The starting design was a 118-residue nanobody directed at bacterial holo-[acyl-carrier-protein] synthase. It lay across a target helix and the strands beside it, using its three binding loops (CDR1 to CDR3) and part of its framework. All structures and effects on binding described here are a model's predictions, presumably reasonable but never measured.

Target sequence: MITGIGVDIIQLRRIKNAIERWQERFISRVYTQGEINYCRRQKMEFIHFAARFAAKEATMKALGRRVGWENIEIINDERGKPSIKLSDGVRGVAMEQQAEKIFLSLSHDGAYAIAQVVTTK

Starting nanobody: EVQLVESGGGLVQPGGSLRLSCAASDYTLSNAVVGWYRQAPGKGREFVAAITSSGRTYYADSVKGRFTISRDNSKNTVYLQMNSLRAEDTAVYYCAAALRSETLQLYWGQGTQVTVSS

Co-folded model of the target and the binder:
């Protein structure tokens, strides 16, 4: 049973401009160190930063709650498959909603990145 | 294999109190988010309360002010203090734990009966 759905789309340019304008202040506020390390190893780093930003927004929408950005971490397995790691407090919110599973899909095309999050029982 | 065991259920008169316990063997709960759910006959399972590893608490509106969730990490145990019990609180109470940050997977106990009868 689906308990929540969230989607977010973001322009890559918006993320690129925020990083260029605010540098480490933006990056450290939004992303975990693990995410920063992963994104900077990629050939097209701004795509990966934008996708993670969209994933965090989509997660908050699926849960219906605003939480701190670093409380939602996107991680990748050895094959590059993304998934979501949640902080202690966000897991508490999920438990309150009886969300037992969380699923993430990421895509990008041209100037945009999109993320969709579904939570289920 | 994670095993959660609830205890402390029983029969109580309206207005009375009970304290439920949830203990784990084979796993340390100190980093887990642990909660209580309940299910009355013929009803769906509903959220009651949760406590995070840092001590933040969440309560269903129907139990706020009457129930208190707490943890004692030295005993690897989470408690639900239930005060001012009502007939509507009659249910099987289940302990559930979210053990890992990479998944929301809940691990469930077998439940303990709470009966509030006038």
């Amino acid at each position: 049973m689906i308990t929540g759905i969230g989607v977010d789309i973001i322009q890559l340019r918006r993320i690129k401009n925020a990083i260029e304008r605010w540098q480490e202040r933006f990056i450290s506020r939004v992303y975990t160190q693990g995410e920063i390390n992963y994104c900077r190893r990629q050939k097209m780093e701004f795509i990966h930063f934008a996708a993670r930003f969209a994933a965090k927004e989509a997660t908050m929408k699926a849960l219906g709650r605003r939480v701190g950005w670093e409380n939602i971490e996107i991680i990748n397995d050895e094959r590059g498959k993304p998934s979501i790691k949640l902080s202690d407090g966000v897991r508490g919110v999920a438990m309150e909603q009886q969300a037992e599973k969380i699923f993430l899909s990421l895509s990008h095309d041209g100037a945009y990145a999109i993320a969709q999050v579904v939570t289920t029982k | 294999e994670v095993q959660l065991v609830e205890s402390g259920g029983g029969l109580v008169q309206p207005g009375g109190s009970l304290r439920l316990s949830c203990a784990a063997s084979d796993y340390t709960l100190s980093n887990a988010v642990v909660g209580w759910y309940r299910q009355a006959p013929g009803k769906g399972r509903e959220f009651v309360a949760a406590i995070t590893s840092s001590g933040r608490t969440y309560y269903a509106d129907s139990v706020k002010g009457r129930f208190t969730i707490s943890r004692d990490n030295s005993k690897n145990t989470v408690y639900l203090q239930m005060n001012s019990l009502r007939a509507e609180d009659t249910a099987v109470y289940y302990c559930a734990a979210a053990l890992r940050s990479e998944t929301l997977q809940l691990y469930w106990g077998q439940g303990t009966q709470v009966t509030v009868s006038s």

Residues are numbered sequentially along each chain, not by an antibody scheme. On the helix, target Asp88 took hydrogen bonds from the binder's Thr52, Ser53 and Ser54, while the binder's Val33, Tyr37, Phe47 and Ala50 gathered around target Met95. CDR3 reached the strands, where its Leu104 lay among target Leu86, Ala94 and Ala99 through Ile102. Each trial mutated the working design, the best nanobody so far, and was compared with it.

Trial 1 changed serine 53 to alanine in CDR2, and the score was essentially unchanged. The serine had bonded to target Asp88 through both hydroxyl and backbone, and alanine kept the backbone bond. With neighboring residues also holding Asp88, this hydroxyl seemed dispensable. The working design stayed as it was.

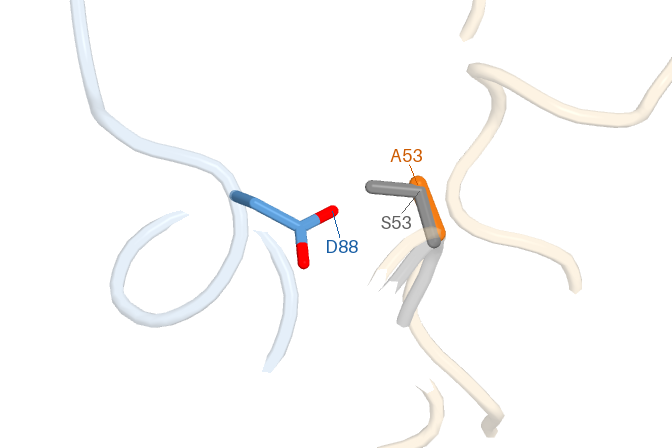
Serine 53 to alanine beside target Asp88, with the old side chain gray, the new one orange and target residues blue. In every panel, a dashed line is a polar contact in that particular model; the description keeps to bonds found in a majority of the models.

Trial 2 combined asparagine 31 to lysine with glycine 35 to isoleucine, and the pair was computed to be strongly unfavorable. In CDR1, Asn31 had grazed target Asp88 and Arg91, and Gly35 had just reached target Met95. The variant could not be placed reliably. Isoleucine may have crowded Met95, or lysine may have been repelled by Arg91.

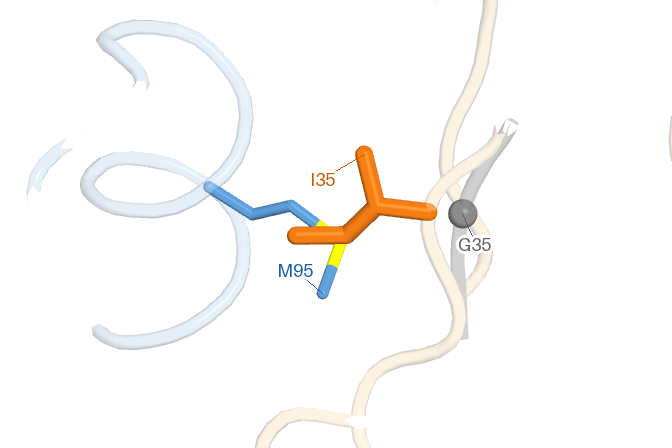
Glycine 35 to isoleucine near target Met95, with the variant laid onto the earlier pose.

In trial 3, alanine 98 to glycine and leucine 104 to histidine gave a design far inferior by the score. Binder Ala98 had only brushed target Arg91 and Met95, whereas Leu104 had filled the largely nonpolar pocket between helix and strands. No dependable complex emerged. A polar ring may have suited that pocket poorly, although glycine could also have loosened CDR3.

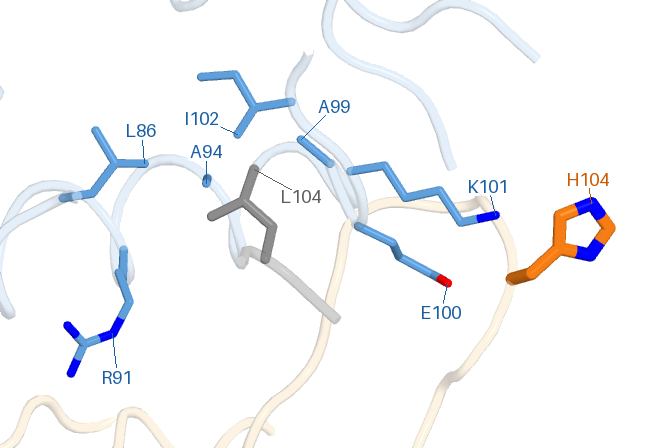
Leucine 104 to histidine, overlaid on the earlier pose among target Leu86, Ala94 and Ile102.

Trial 4, glutamate 102 to aspartate in CDR3, was computed to be neutral and was not kept. Glutamate had rested against target Ile75, while the shorter aspartate only skimmed target Ile75, Ile84 and Lys85. That peripheral contact apparently contributed little.

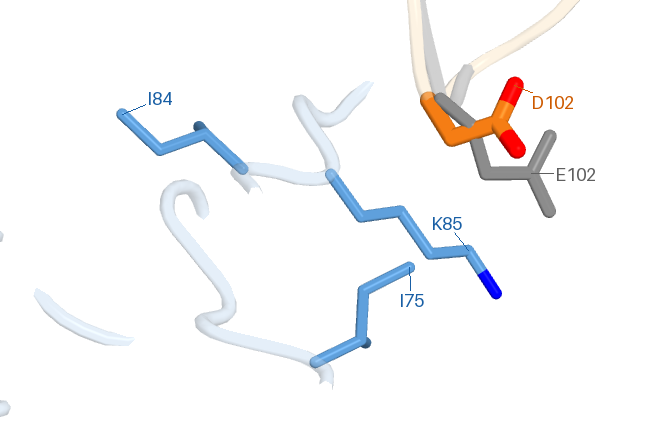
Glutamate 102 to aspartate near target Ile75, Ile84 and Lys85.

Trial 5 changed serine 101 to tyrosine, and the variant was predicted to bind more weakly. This CDR3 serine had lain against target Lys85 and made a backbone hydrogen bond with target Leu86. With tyrosine the binding mode became uncertain, perhaps because a large ring could not fit where the two main chains came so close.

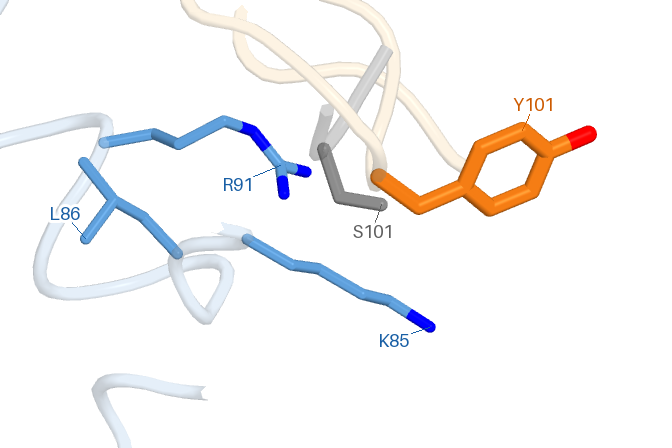
Serine 101 to tyrosine beside target Lys85, Leu86 and Arg91.

Leucine 106 to methionine, in trial 6, left the score about level. Methionine kept this CDR3 position's contact with target Glu100 and also reached target Met95, but neighboring binder Gln105 lost its backbone bond to Glu100. Gain and loss may have canceled, and leucine remained.

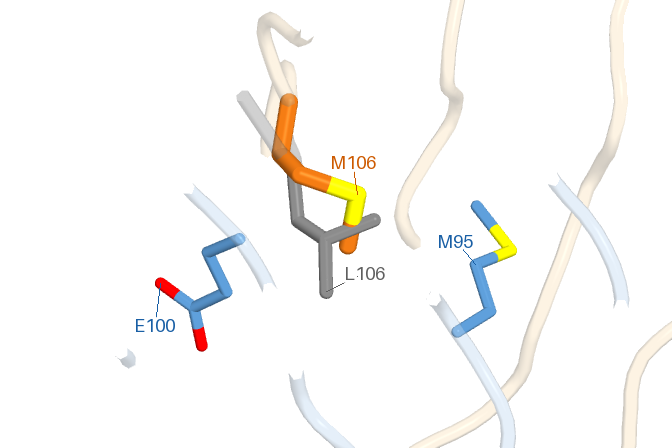
Leucine 106 to methionine near target Met95 and Glu100.

Trial 7 paired valine 34 to methionine with leucine 104 to lysine, and predicted binding was much weaker. Val34 in CDR1 had been at the fringe of target Met95, and the variant had no trustworthy placement. Burying a charge beside target Leu86 and Ile102 would be costly, but an effect of the new methionine could not be excluded.

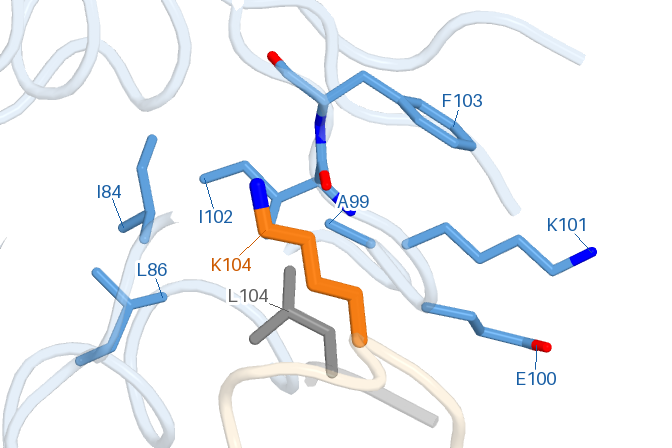
Leucine 104 to lysine, superimposed on the earlier pose near target Leu86, Glu100 and Ile102.

Trial 8 introduced tyrosine 58 to glycine and arginine 100 to leucine. The result was far superior by the score and became the working design. In CDR2, glycine gave up the tyrosine's bond to the backbone of target Gly89 and its contacts with target Gly92 and Val93. In CDR3, arginine had hardly met target Arg91, whereas leucine leaned on target Asp88 and bonded to Arg91 through its backbone.

Binder Glu102 also gained a backbone bond to Arg91, and binder Thr103 bonded to the backbone of target Ile84. Removing a positive charge near Arg91 may have let the loop settle, though the two mutations were not tested separately.

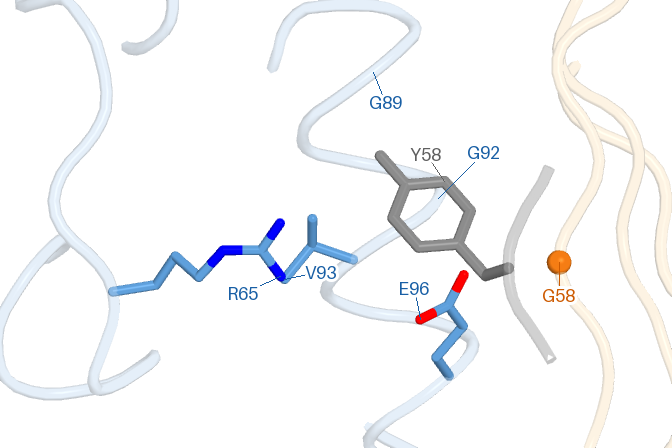
Tyrosine 58 to glycine beside target Gly89, Gly92, Val93 and Glu96.

In trial 9, serine 54 to glycine together with leucine 104 to glutamate was computed to be highly unfavorable. The pair removed a CDR2 hydroxyl that had bonded to target Asp88 and put an acid in place of the leucine beside target Leu86 and Ile102. The complex could not be modeled with confidence. Either the lost bond or a buried charge might have been responsible.

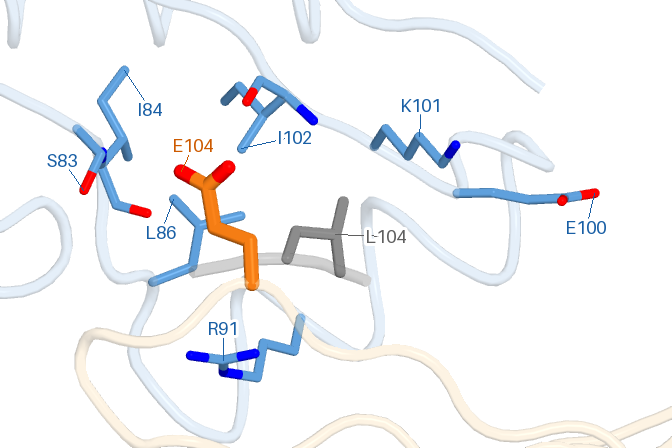
Leucine 104 to glutamate, laid onto the earlier pose near target Leu86, Arg91 and Ile102.

Trial 10 made two CDR3 mutations, leucine 99 to phenylalanine and leucine 104 to isoleucine, and was markedly inferior by the score. Leu99 had bonded to target Arg91 through its backbone, and Leu104 had occupied the pocket. No reliable arrangement was found, although both replacements were nonpolar. Shape therefore seemed to matter, whether the obstacle was the larger ring or isoleucine's branch close to the backbone.

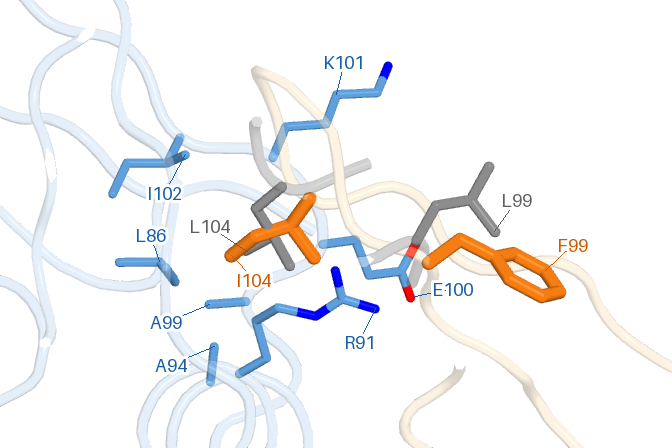
Leucine 99 to phenylalanine and leucine 104 to isoleucine, with target Leu86, Arg91 and Ile102.

Trial 11, leucine 100 to asparagine with threonine 103 to tyrosine, was predicted to bind far more weakly. Asparagine lost the contact with target Asp88 and the backbone bond to target Arg91, while tyrosine lost the bond to target Ile84. Binder Glu102 also released Arg91, and binder Leu104 parted from target Leu86. The pair appeared to have unseated CDR3.

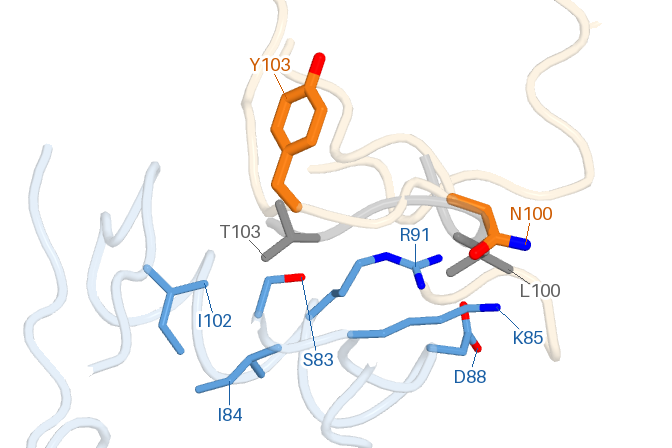
Leucine 100 to asparagine and threonine 103 to tyrosine near target Ile84, Asp88 and Arg91.

Trial 12 changed alanine 98 to serine, which was computed to be favorable and was carried forward. Alanine had made only glancing contact with target Arg91 and Met95, but serine's hydroxyl formed a hydrogen bond to Arg91. This small polar addition to CDR3 apparently outweighed a lost backbone bond between binder Leu106 and target Glu100.

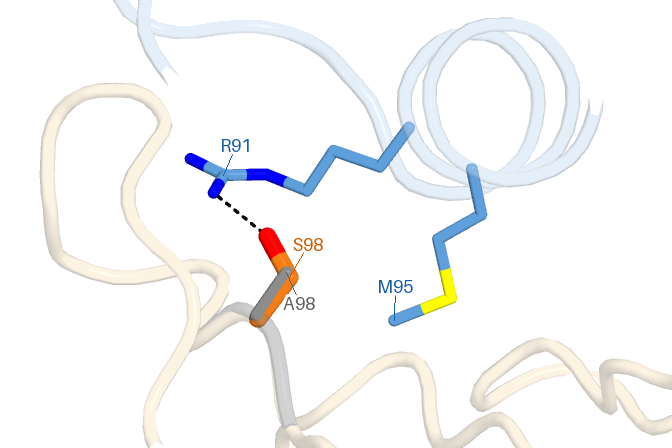
Alanine 98 to serine beside target Arg91 and Met95.

Trial 13 combined glycine 58 to tyrosine, a reversion, with leucine 104 to phenylalanine. Predicted to bind more tightly, it became the working design. Tyrosine regained its bond to target Gly89 and covered target Gly92, Val93 and Glu96. Phenylalanine kept the leucine's pocket contacts, extended them to target Arg91, Met95 and Ala99, and made a backbone bond with target Ile84.

Binder Tyr37, Thr103 and Gln105 each lost a hydrogen bond. Fuller coverage by the two rings plausibly compensated, but neither could be credited alone.

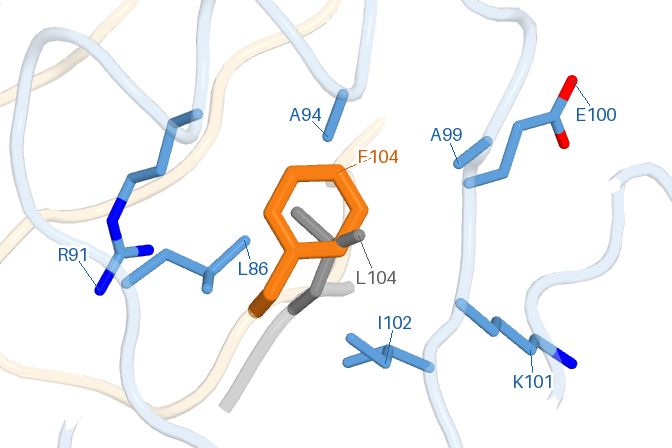
Leucine 104 to phenylalanine among target Leu86, Arg91, Ala94 and Ile102.

In trial 14, serine 54 to asparagine and phenylalanine 104 to arginine proved far inferior by the score. Asparagine held target Asp88 only through its backbone. Arginine touched target Ile102 and bonded to its backbone, but lost the ring's other contacts. Vacating the pocket was probably the greater cost, although both mutations removed interactions.

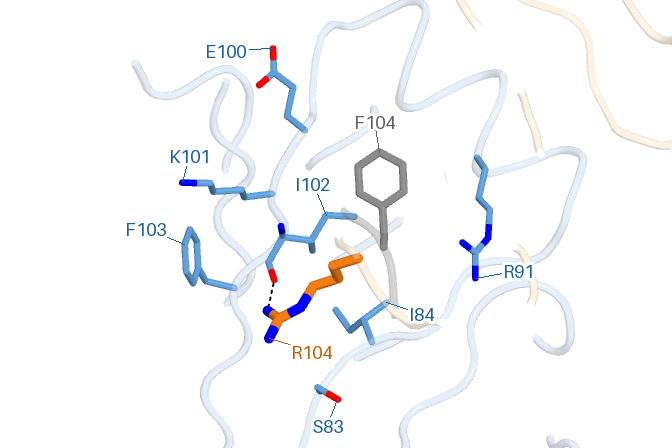
Phenylalanine 104 to arginine near target Ile84, Arg91 and Ile102.

Trial 15 tested valine 33 to threonine with threonine 52 to valine, an exchange computed to be unfavorable. The new CDR1 threonine bonded to both the side chain and backbone of target Asp88, but the CDR2 valine could no longer bond to it. Binder Ser54 lost its side-chain bond too, and binder Tyr37 and Ala50 drew away from target Met95. The location of the hydroxyl seemed to matter, even between similarly shaped residues.

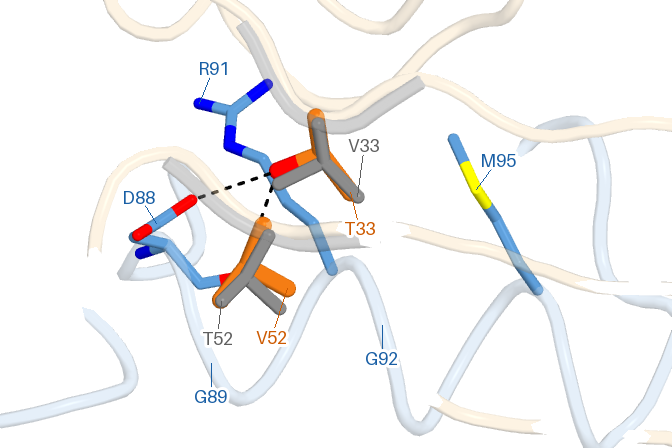
Valine 33 to threonine and threonine 52 to valine near target Asp88, Arg91 and Met95.

Trial 16, leucine 100 to glycine, made no appreciable difference to the score and was not adopted. Leucine's contacts with target Asp88 and Arg91 largely disappeared, as did backbone bonds to Arg91 from binder positions 99, 100 and 102. However, binder Asn31 and Ser98 made new contacts with Arg91, possibly compensating. The leucine side chain thus appeared inessential, consistent with trial 8 having benefited from the removal of arginine.

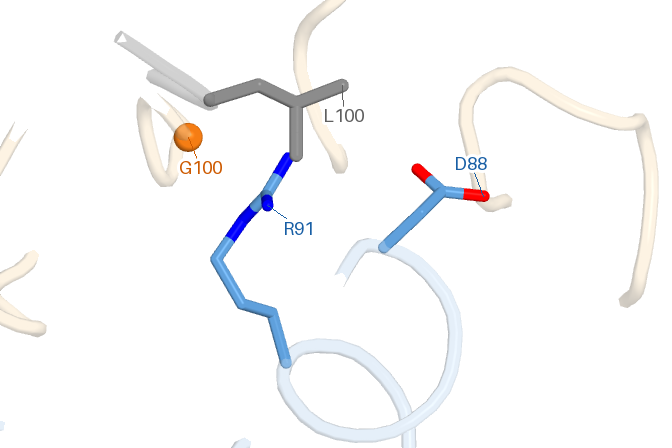
Leucine 100 to glycine beside target Asp88 and Arg91.

Threonine 103 to proline, in trial 17, was superior by the score and entered the working design. Threonine had lain against target Ile75 and Ile84, and proline lay against Ile75 and Ser83. This small shift did not itself explain the gain. Proline's ring may have stiffened CDR3 in a suitable shape next to binder Phe104.

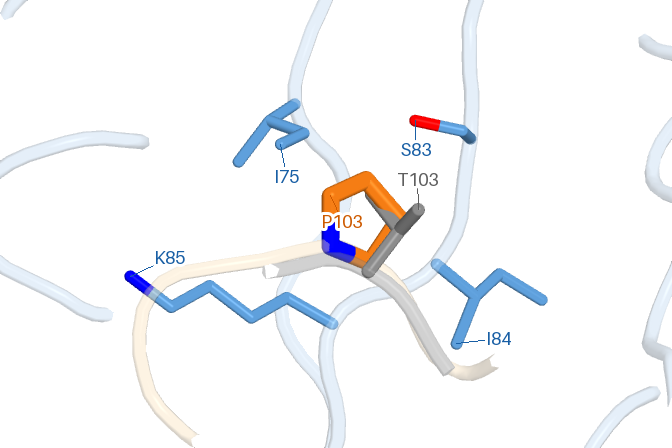
Threonine 103 to proline near target Ile75, Ser83 and Ile84.

Trial 18 changed alanine 50 to tryptophan and tyrosine 58 to threonine, both in CDR2, and weaker binding was predicted. Alanine had scarcely reached target Met95, whereas tryptophan contacted and hydrogen-bonded to target Gly92 and Glu96. Threonine, however, surrendered nearly all the tyrosine's contacts, and binder Phe47 left Met95. The new bonds apparently did not repay those losses.

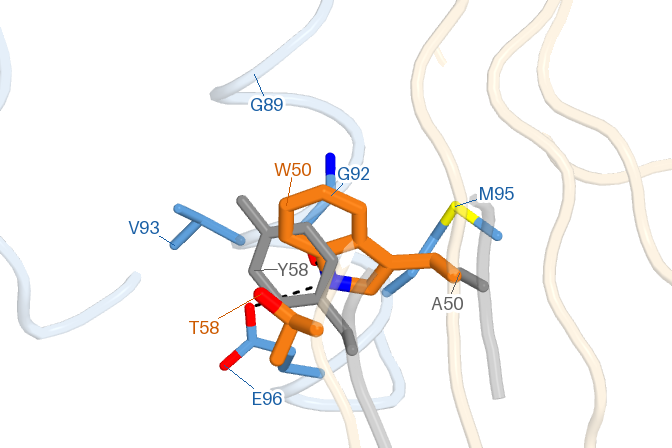
Alanine 50 to tryptophan and tyrosine 58 to threonine along target Gly89, Gly92, Met95 and Glu96.

The best design overall came from trial 17. It carried alanine 98 to serine, arginine 100 to leucine, threonine 103 to proline and leucine 104 to phenylalanine, all in CDR3. It was far superior to the start by the score, and its interface was predicted with confidence.

Final nanobody: EVQLVESGGGLVQPGGSLRLSCAASDYTLSNAVVGWYRQAPGKGREFVAAITSSGRTYYADSVKGRFTISRDNSKNTVYLQMNSLRAEDTAVYYCAASLLSEPFQLYWGQGTQVTVSS

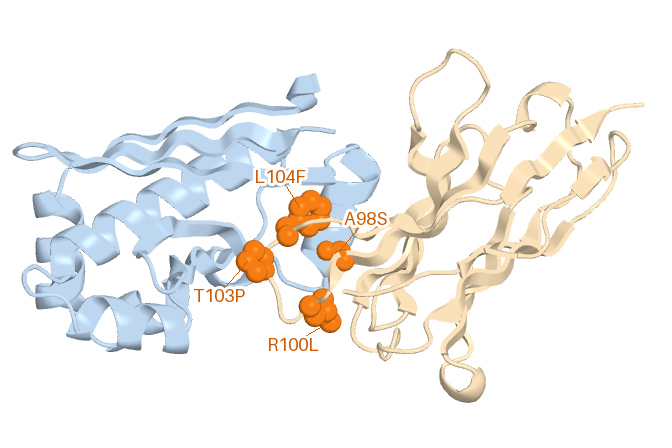
The final complex, with the target pale blue, the binder pale orange and side chains differing from the start as orange spheres.

For this target, the predictions favored leucine or phenylalanine at binder position 104, filling the pocket formed by target Leu86, Ala94 and Ile102. Histidine, lysine, glutamate, arginine and isoleucine there all accompanied large losses, though always alongside a second mutation. Around target Arg91, the favored CDR3 offered backbone hydrogen bonds, a small hydroxyl at 98 and an uncharged leucine or glycine at 100, with proline at 103 against the target strands.

On the helix, the best design met target Asp88 with hydroxyls at binder positions 52, 53 and 54, of which the one at 53 appeared expendable. It surrounded target Met95 with the nonpolar surfaces of binder Val33, Tyr37 and Phe47, and laid binder Tyr58 over target Gly92 and Val93. Conservative changes at binder positions 102 and 106 were tolerated. The predictions argued against bulk at 101 and, less certainly, against charge at 104 or large residues at 35 and 103.